**How a small helical protein might hold an M15 family peptidase: questions and answers**

The target is an M15 family peptidase from Hymenobacter, possibly a single domain of a longer protein; enzymes of this family cut peptide bonds, often in bacterial cell walls. Its sequence is: MATTAQLTKRYGAAYPRSAAFETRWMEMYTLPIWLKPHFATVYEGKPVTRIWMNKDAIEPFEAVMHELVCTGLIHEIKTYDGCYNPRLMRGLNTPSVHSWGLAFDFNAKLNPLGKAPYGPGMFTREFVAVWKKHGFTAGADFGKGRSDAMHFEFTRKAV

The binder is a 78-residue minibinder whose sequence starts as: MTKDEKFFKRMKKPMDHFFKLVAKFPPKSEEALLKVMKEFYAALEKEFKTEKQEKLVKKEFEKQAKKAIKNHRKRMAQ

A model of the two together, with the target as the first chain:
Amino acid sequence: MATTAQLTKRYGAAYPRSAAFETRWMEMYTLPIWLKPHFATVYEGKPVTRIWMNKDAIEPFEAVMHELVCTGLIHEIKTYDGCYNPRLMRGLNTPSVHSWGLAFDFNAKLNPLGKAPYGPGMFTREFVAVWKKHGFTAGADFGKGRSDAMHFEFTRKAV
Amino acid sequence: MTKDEKFFKRMKKPMDHFFKLVAKFPPKSEEALLKVMKEFYAALEKEFKTEKQEKLVKKEFEKQAKKAIKNHRKRMAQ
Repeated sequence: MATTAQLTKRYGAAYPRSAAFETRWMEMYTLPIWLKPHFATVYEGKPVTRIWMNKDAIEPFEAVMHELVCTGLIHEIKTYDGCYNPRLMRGLNTPSVHSWGLAFDFNAKLNPLGKAPYGPGMFTREFVAVWKKHGFTAGADFGKGRSDAMHFEFTRKAV
Repeated sequence: MTKDEKFFKRMKKPMDHFFKLVAKFPPKSEEALLKVMKEFYAALEKEFKTEKQEKLVKKEFEKQAKKAIKNHRKRMAQ
């Protein structure tokens, strides 16, 4: 898991929002045919067909999505709740990893910040393990009282 | 090469990719395998514009699906 300093060293400051960062590091990922149907109603009841994400996250994200589809674990996803969102961490002066387009939130209502992971209706251990297998840090692992089970981030290349 | 044959070549790549990953990350059961193959085929169907395109893709899909089911049964029996 990369620190703010490591992320800033590799990607630059991503907050406040920067055209220089976006031009160098962000790419619009168009969902492939085998993935697109699973995102048909996941954003405010609307389809998601493209995700604006950091170039470094594309290959590992696609590997996760493909394994989730092929194993059937993809059906645990009920909502897509964002990726690129330049903002400070709530109550802090440090940027969210979403500010670098390296984090993905799913099922925010079912997996709220601060709730202990792996309860009823939340992501299973098997689902989370797929993300970790492909190099993501899972917010389920952030520790008691700080667990963020909706959240998955890919910061490995900054370490 | 005809318009329909060009379409088939374009669709063969995602079919080959899907079945390669099914082999690498096999579903837990035959029921799960059948479900994910059905969903993938439904996504392919949205791309068809002619009956010939459907016939070409369906023939190849069924060939690869039969092989995937056979290999999955063999794998689960171990």

The starting design has three helices joined by loops. Helix 1 includes positions 10 to 24, a loop holds 25 and 27, helix 2 includes 36 to 47, and helix 3 includes 51. How does it sit on the target? The model cannot say with confidence, so no starting contact can be trusted. Everything here, structures and outcomes alike, is computed rather than measured: each edit is judged by how a structure prediction model rates the interface with and without it. Whether any of these designs really binds is unknown.

In trial 1, the edit is F25Y, in the loop after the binder's first helix. What does adding a hydroxyl to this aromatic ring do? The design ranks about the same, and the starting design remains the working design. Phe25 has no dependable placement to compare with. Tyr25 is modelled against the target's Glu67 and His134, but with no clear earlier pose, the contacts don't explain much.

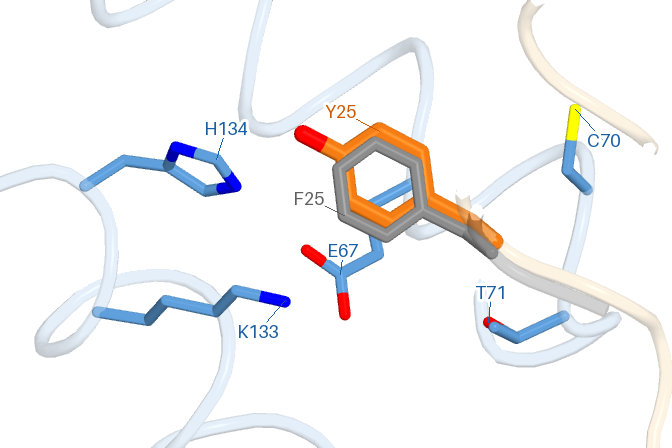
Close-up of F25Y, with the old side chain gray, the new one orange and the target's Glu67, Cys70, Thr71, Lys133 and His134 blue. Only one of the repeated predictions is pictured each time, with dashes for its possible hydrogen bonds; the text counts only contacts that most of the models share.

Trial 2 tests L21Q, on binder helix 1. Does a polar side chain serve better than a greasy one here? Predicted affinity is essentially unchanged, so the edit is not kept. Leu21 has no reliable placement beforehand, while Gln21 is modelled against the target's His66. That one contact brings no visible gain.

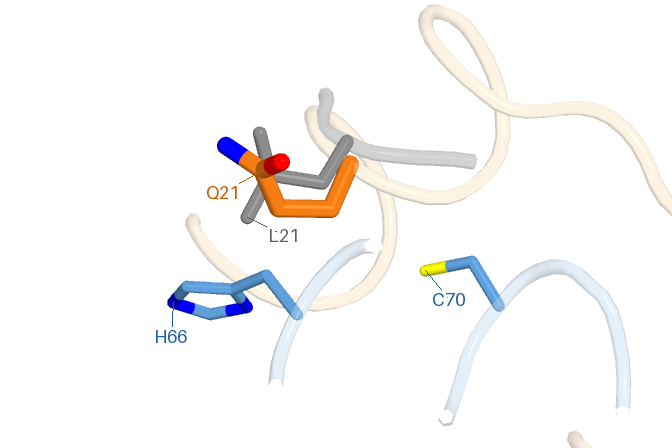
Close-up of L21Q, with the target's His66 and Cys70.

Trial 3 makes the edit E47W, near the end of binder helix 2. Can a large aromatic side chain find something to hold? The design ranks worse, and the working design stays as it is. Neither Glu47 nor Trp47 has a placement the model trusts, so the contacts offer no explanation.

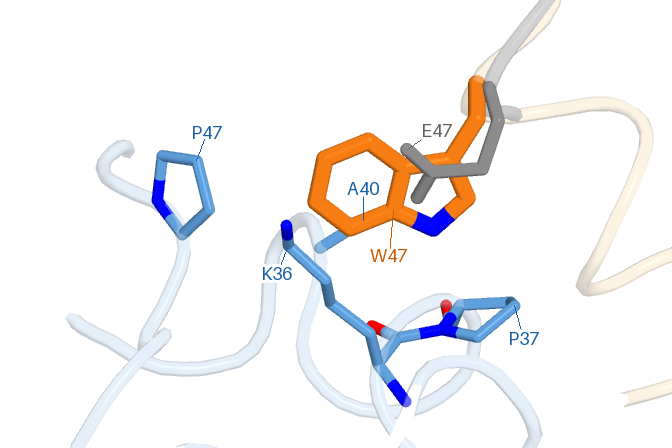
Close-up of E47W, the old binder laid onto the new pose, with the target's Lys36, Pro37, Ala40 and Pro47.

In trial 4, the edit is P14E, in the middle of binder helix 1. What happens when a rigid proline becomes a charged, flexible glutamate? The design ranks far better, and P14E is carried forward. Pro14 has no confident placement; the side chain of Glu14 hydrogen-bonds to the backbone of the target's Ile33 and also rests against that residue. A likely reason is that glutamate can accept a hydrogen bond through its side chain, which proline cannot.

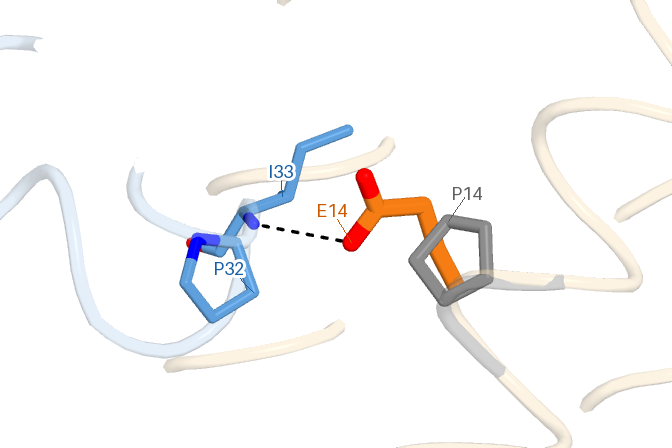
Close-up of P14E, the old binder laid onto the new pose, with the target's Pro32 and Ile33.

Trial 5 pairs two edits: R10Y, one helical turn before Glu14, and E51P, on binder helix 3. Does the pair help? Predicted affinity increases, and both edits join the working design. Arg10 makes no lasting contact with the target, whereas Tyr10 packs against the target's Ile33. Position 51 touches nothing steadily before or after. Tyrosine's aromatic ring probably suits a greasy isoleucine better than a charged arginine does, but the edits are never separated, so the gain belongs to the pair.

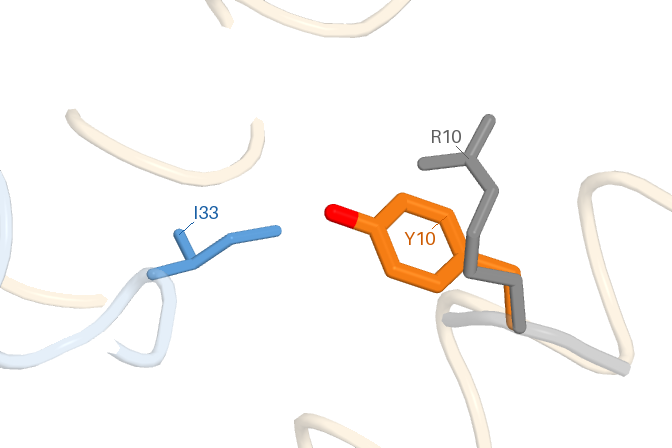
Close-up of R10Y, with the target's Ile33.

Trial 6 enlarges a side chain on binder helix 2 with the edit V36F. Is more surface better? No: the design ranks far worse, and Val36 stays. Val36 packs on the target's Cys70, while Phe36 reaches His66, Val69 and Cys70. Binder Lys24 even gains a salt bridge with target Glu59. Yet binder Val22 loses its contact with His66, and binder Glu47 loses its contact with Ile33. The bulk of phenylalanine may disturb its neighbours more than its own contacts repay.

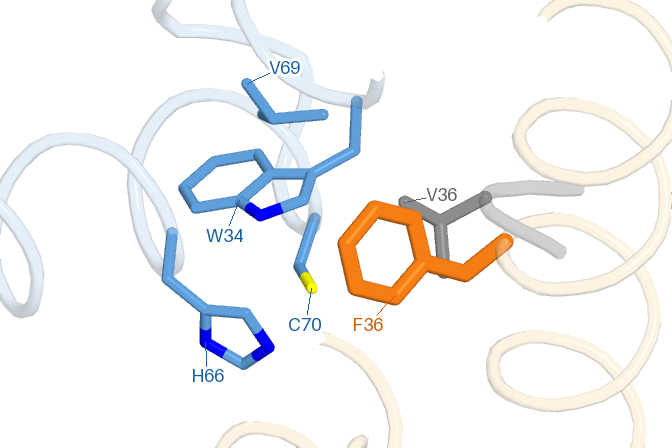
Close-up of V36F, with the target's Trp34, His66, Val69 and Cys70.

Trial 7 combines P27G, in the binder's first loop, with L44Y, on helix 2. Can the interface absorb both? Predicted affinity decreases sharply, and neither edit is kept. Pro27 packs on the target's Cys70, but Gly27 only grazes Thr71. Leu44 packs on Ile33, and Tyr44 adds Trp34 to that. Meanwhile the binder shifts: Phe18, Leu21 and Val22 move onto Cys70, while Tyr10 and Glu14 lose their contacts with Ile33. Glycine has no side chain to pack with, which may contribute, but the two edits can't be told apart.

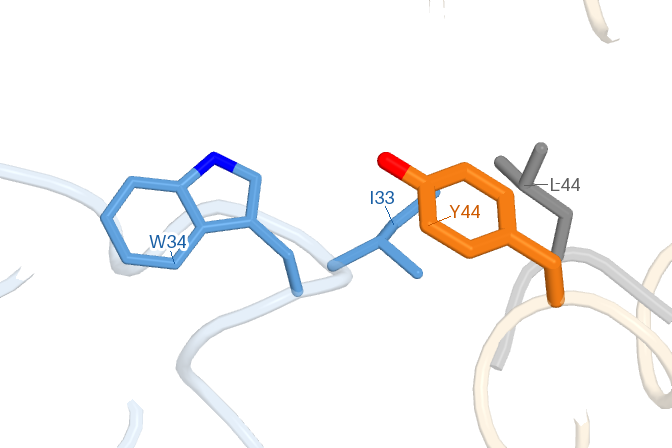
Close-up of L44Y, with the target's Ile33 and Trp34.

Trial 8 returns to position 14 with the edit E14S. Is a small polar side chain enough? The design ranks worse, so Glu14 remains. Glu14's hydrogen bond to the backbone of target Ile33 disappears, and Ser14 hardly meets that residue. Binder Ala43 gains a contact with target Pro37, while Glu47 loses its packing on Ile33. Serine is probably too short to do glutamate's job.

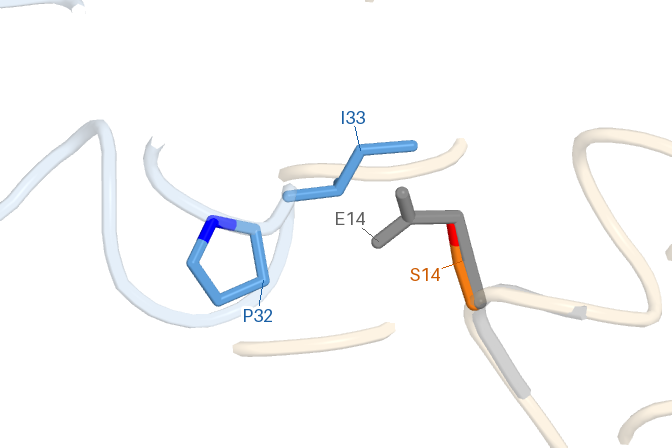
Close-up of E14S, with the target's Pro32 and Ile33.

Trial 9 repeats the edit F25Y, now on a working design with a modelled hold on the target. Does the hydroxyl matter in this setting? The design ranks better, and Tyr25 is carried forward. Phe25 already packs on the target's Ala63 and His134, and its backbone hydrogen-bonds to His66. Tyr25 keeps all of that and packs on His66 too. Lys24 gains a salt bridge with target Glu59, although Val22 gives up its contact with His66. Tyrosine keeps the aromatic ring and adds a polar group, which may suit a site lined with histidines.

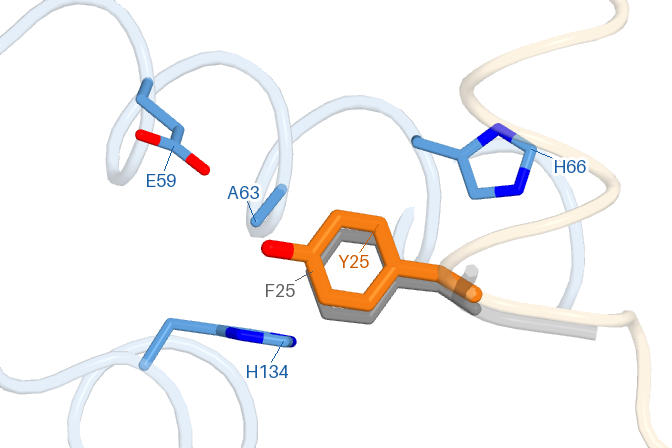
Close-up of F25Y, with the target's Glu59, Ala63, His66 and His134.

Trial 10 makes the edit E14D, which keeps the negative charge but shortens the side chain. Is the charge what counts? Apparently not by itself: the design ranks far worse, and Glu14 stays. Asp14 still hydrogen-bonds to the backbone of target Ile33 and packs on both Pro32 and Ile33, so its own contacts don't account for the drop. Elsewhere, binder His17 gains a contact with Glu62, but Tyr25 loses its backbone hydrogen bond and packing with His66, and Glu47 loses Ile33. Perhaps the shorter side chain holds the helix less favorably.

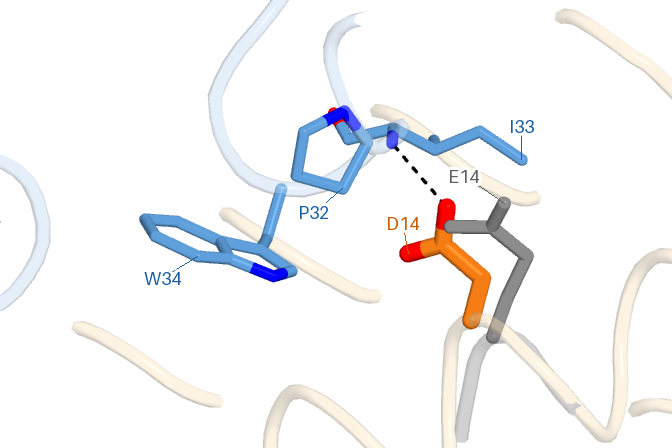
Close-up of E14D, with the target's Pro32, Ile33 and Trp34.

Trial 11 joins Y25P, in the loop, with F40Q, on binder helix 2. What becomes of the interface when two aromatic rings go at once? Predicted affinity falls steeply, and the working design is unchanged. Before the edits, Tyr25 holds the target's Ala63, His66 and His134, and Phe40 packs on Ile33 and Trp34. Afterwards, the model has no trustworthy placement for either new residue. Losing both rings is a plausible cause, though the shares can't be divided.

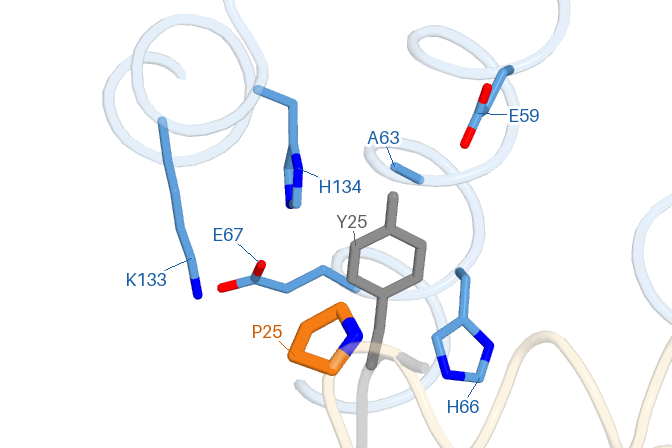
Close-up of Y25P, the variant laid onto the earlier design's pose, with the target's Glu59, Ala63, His66, Glu67, Lys133 and His134.

Trial 12 tries V22I, on binder helix 1, together with L44F, on helix 2. Do two bulkier hydrophobic side chains tighten the fit? The design ranks far worse, and both edits are dropped. Val22 only brushes target His66, while Leu44 packs on Ile33; with the edits in place, neither position has a dependable pose. Added bulk may be the problem, but the trial doesn't show which residue matters more.

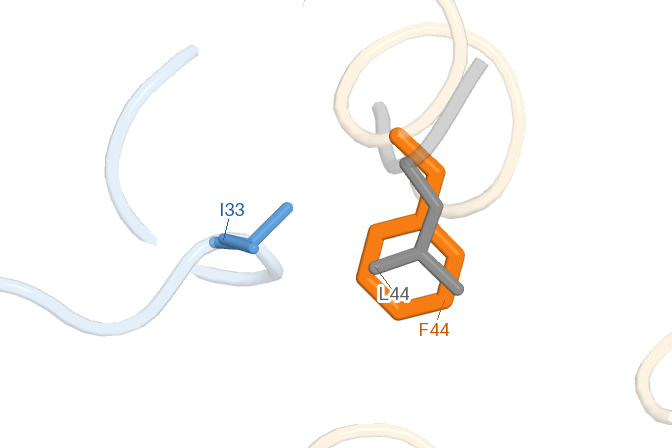
Close-up of L44F, with the target's Ile33.

Trial 13 combines H17N, on binder helix 1, with Y25Q, in the loop. Can amide side chains replace two rings? Predicted affinity drops by a large margin, and neither edit is kept. His17 packs on the target's Pro32 and Trp34 and hydrogen-bonds to Trp34 and Glu62; Asn17 makes no steady contact. Gln25 still packs on Ala63 and hydrogen-bonds to that residue's backbone and to His66, but the contact with His134 is gone. Hydrogen bonds alone probably don't make up for the lost aromatic surface, whichever edit costs more.

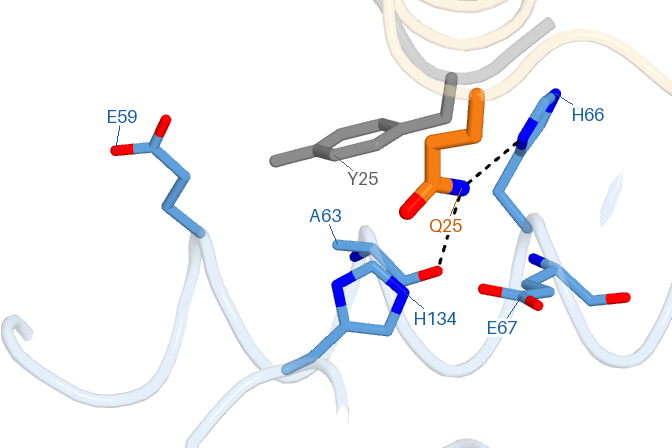
Close-up of Y25Q, with the target's Glu59, Ala63, His66, Glu67 and His134.

Trial 14 pairs D16K, on binder helix 1, with F48V, in the loop after helix 2. Does a reversed charge or a smaller hydrophobic residue matter here? The design ranks about the same, and the working design stands. None of the old or new side chains at these positions touches the target steadily, which fits the flat result. Val22 picks up a contact with target His66, without visible benefit.

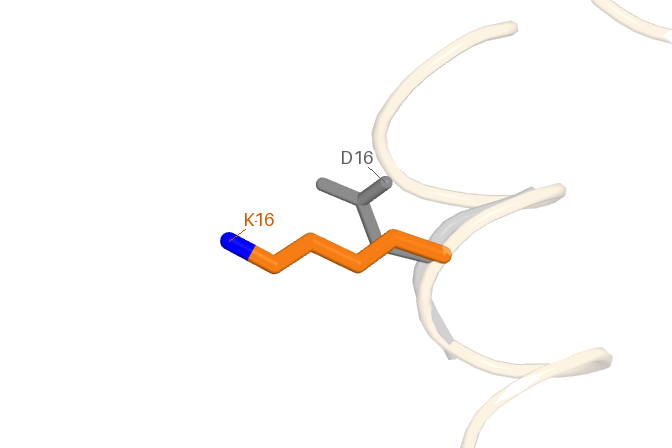
Close-up of D16K, with no target residue near enough to be drawn.

Trial 15 tests Y25N alone. How much rests on this one side chain? A great deal, it seems: the design ranks far worse, and Tyr25 stays. Tyr25 packs on the target's Ala63, His66 and His134, with a backbone hydrogen bond to His66; Asn25 only skims those three residues. Val22 gains packing on His66, but that doesn't rescue the ranking. Asparagine is small and has no ring, a likely reason for the loss.

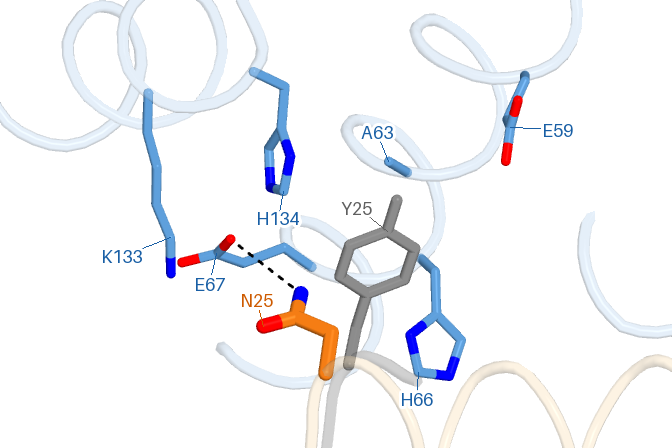
Close-up of Y25N, with the target's Glu59, Ala63, His66, Glu67, Lys133 and His134.

Trial 16 sets P27G, in the loop, beside F40L, on binder helix 2. Is a smaller greasy residue enough at 40 when 27 also changes? The design ranks far worse, and neither edit goes forward. Gly27 barely meets the target's Cys70 and Thr71, where Pro27 packs on Cys70. Leu40 keeps Trp34 but loses Ile33. The pose shifts as well: Glu14 loses its hydrogen bond to Ile33's backbone, and His17 trades its contacts with Pro32 and Glu62 for a hydrogen bond to His66. Val22 reaches Cys70, and Tyr25 reaches Glu67. Both edits remove side-chain surface, which may loosen the hold, but the blame stays shared.

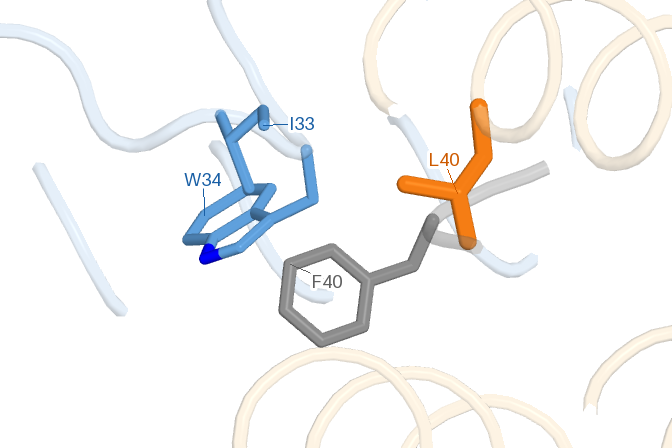
Close-up of F40L, with the target's Ile33 and Trp34.

Trial 17 makes the edit E39Q, on binder helix 2, swapping a charge for a neutral amide of similar size. Does the charge matter? Predicted affinity stays level, and the edit is not adopted. Glu39 lies only at the fringe of the target's His38 and Val69, and Gln39 only at the fringe of Val69. A side chain with so little contact probably has little to lose. Val22 gains packing on His66, again with no clear effect.

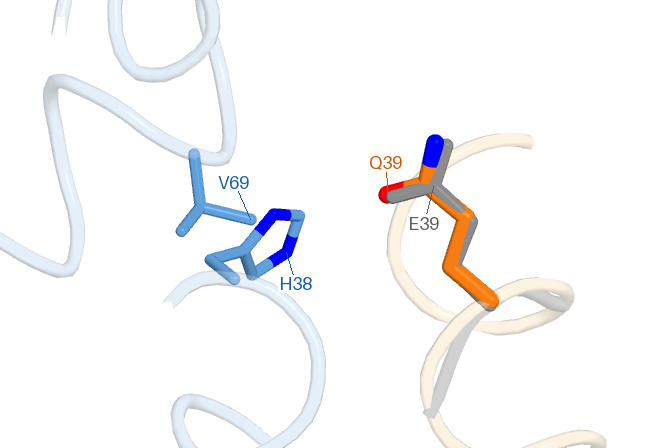
Close-up of E39Q, with the target's His38 and Val69.

The best design overall is therefore the one from trial 9, which carries P14E, R10Y, E51P and F25Y and ranks far better than the start. Its sequence is: MTKDEKFFKYMKKEMDHFFKLVAKYPPKSEEALLKVMKEFYAALEKEFKTPKQEKLVKKEFEKQAKKAIKNHRKRMAQ

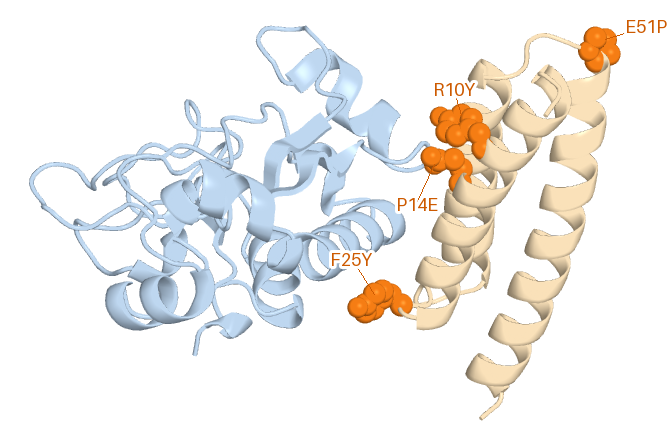
The whole final complex, with the target pale blue, the binder pale orange and the side chains that differ from the start shown as orange spheres.

What does this target want from a binder? The predictions favor a two-sided grip. On one side, the target's Pro32, Ile33 and Trp34 form a mostly hydrophobic loop. It is met by binder Tyr10, Phe18, Phe40, Ala43 and Leu44, with Glu14 hydrogen-bonding to Ile33's backbone. On the other side, Tyr25 covers the target's Ala63, His66 and His134, while Val36 and Pro27 pack on Cys70. Charge pairs at the edges, Lys24 with target Glu59 and Glu47 with target Lys36, complete the modelled interface.

Position 14 favors glutamate: serine and even aspartate rank lower, so both length and charge seem to matter. Position 25 favors a ring, with tyrosine ahead of phenylalanine once the binder has a modelled pose; asparagine alone is costly, and proline and glutamine fare badly in company with other edits. Position 36 favors compact valine over phenylalanine. Keeping His17, Pro27, Phe40 and Leu44 looks prudent, though their replacements were only tried in pairs. Positions 16, 39 and 48 appear tolerant of the edits tried and offer little leverage. Above all, the predictions advise against judging an edit by its new contacts alone: V36F gains several and still ranks far worse.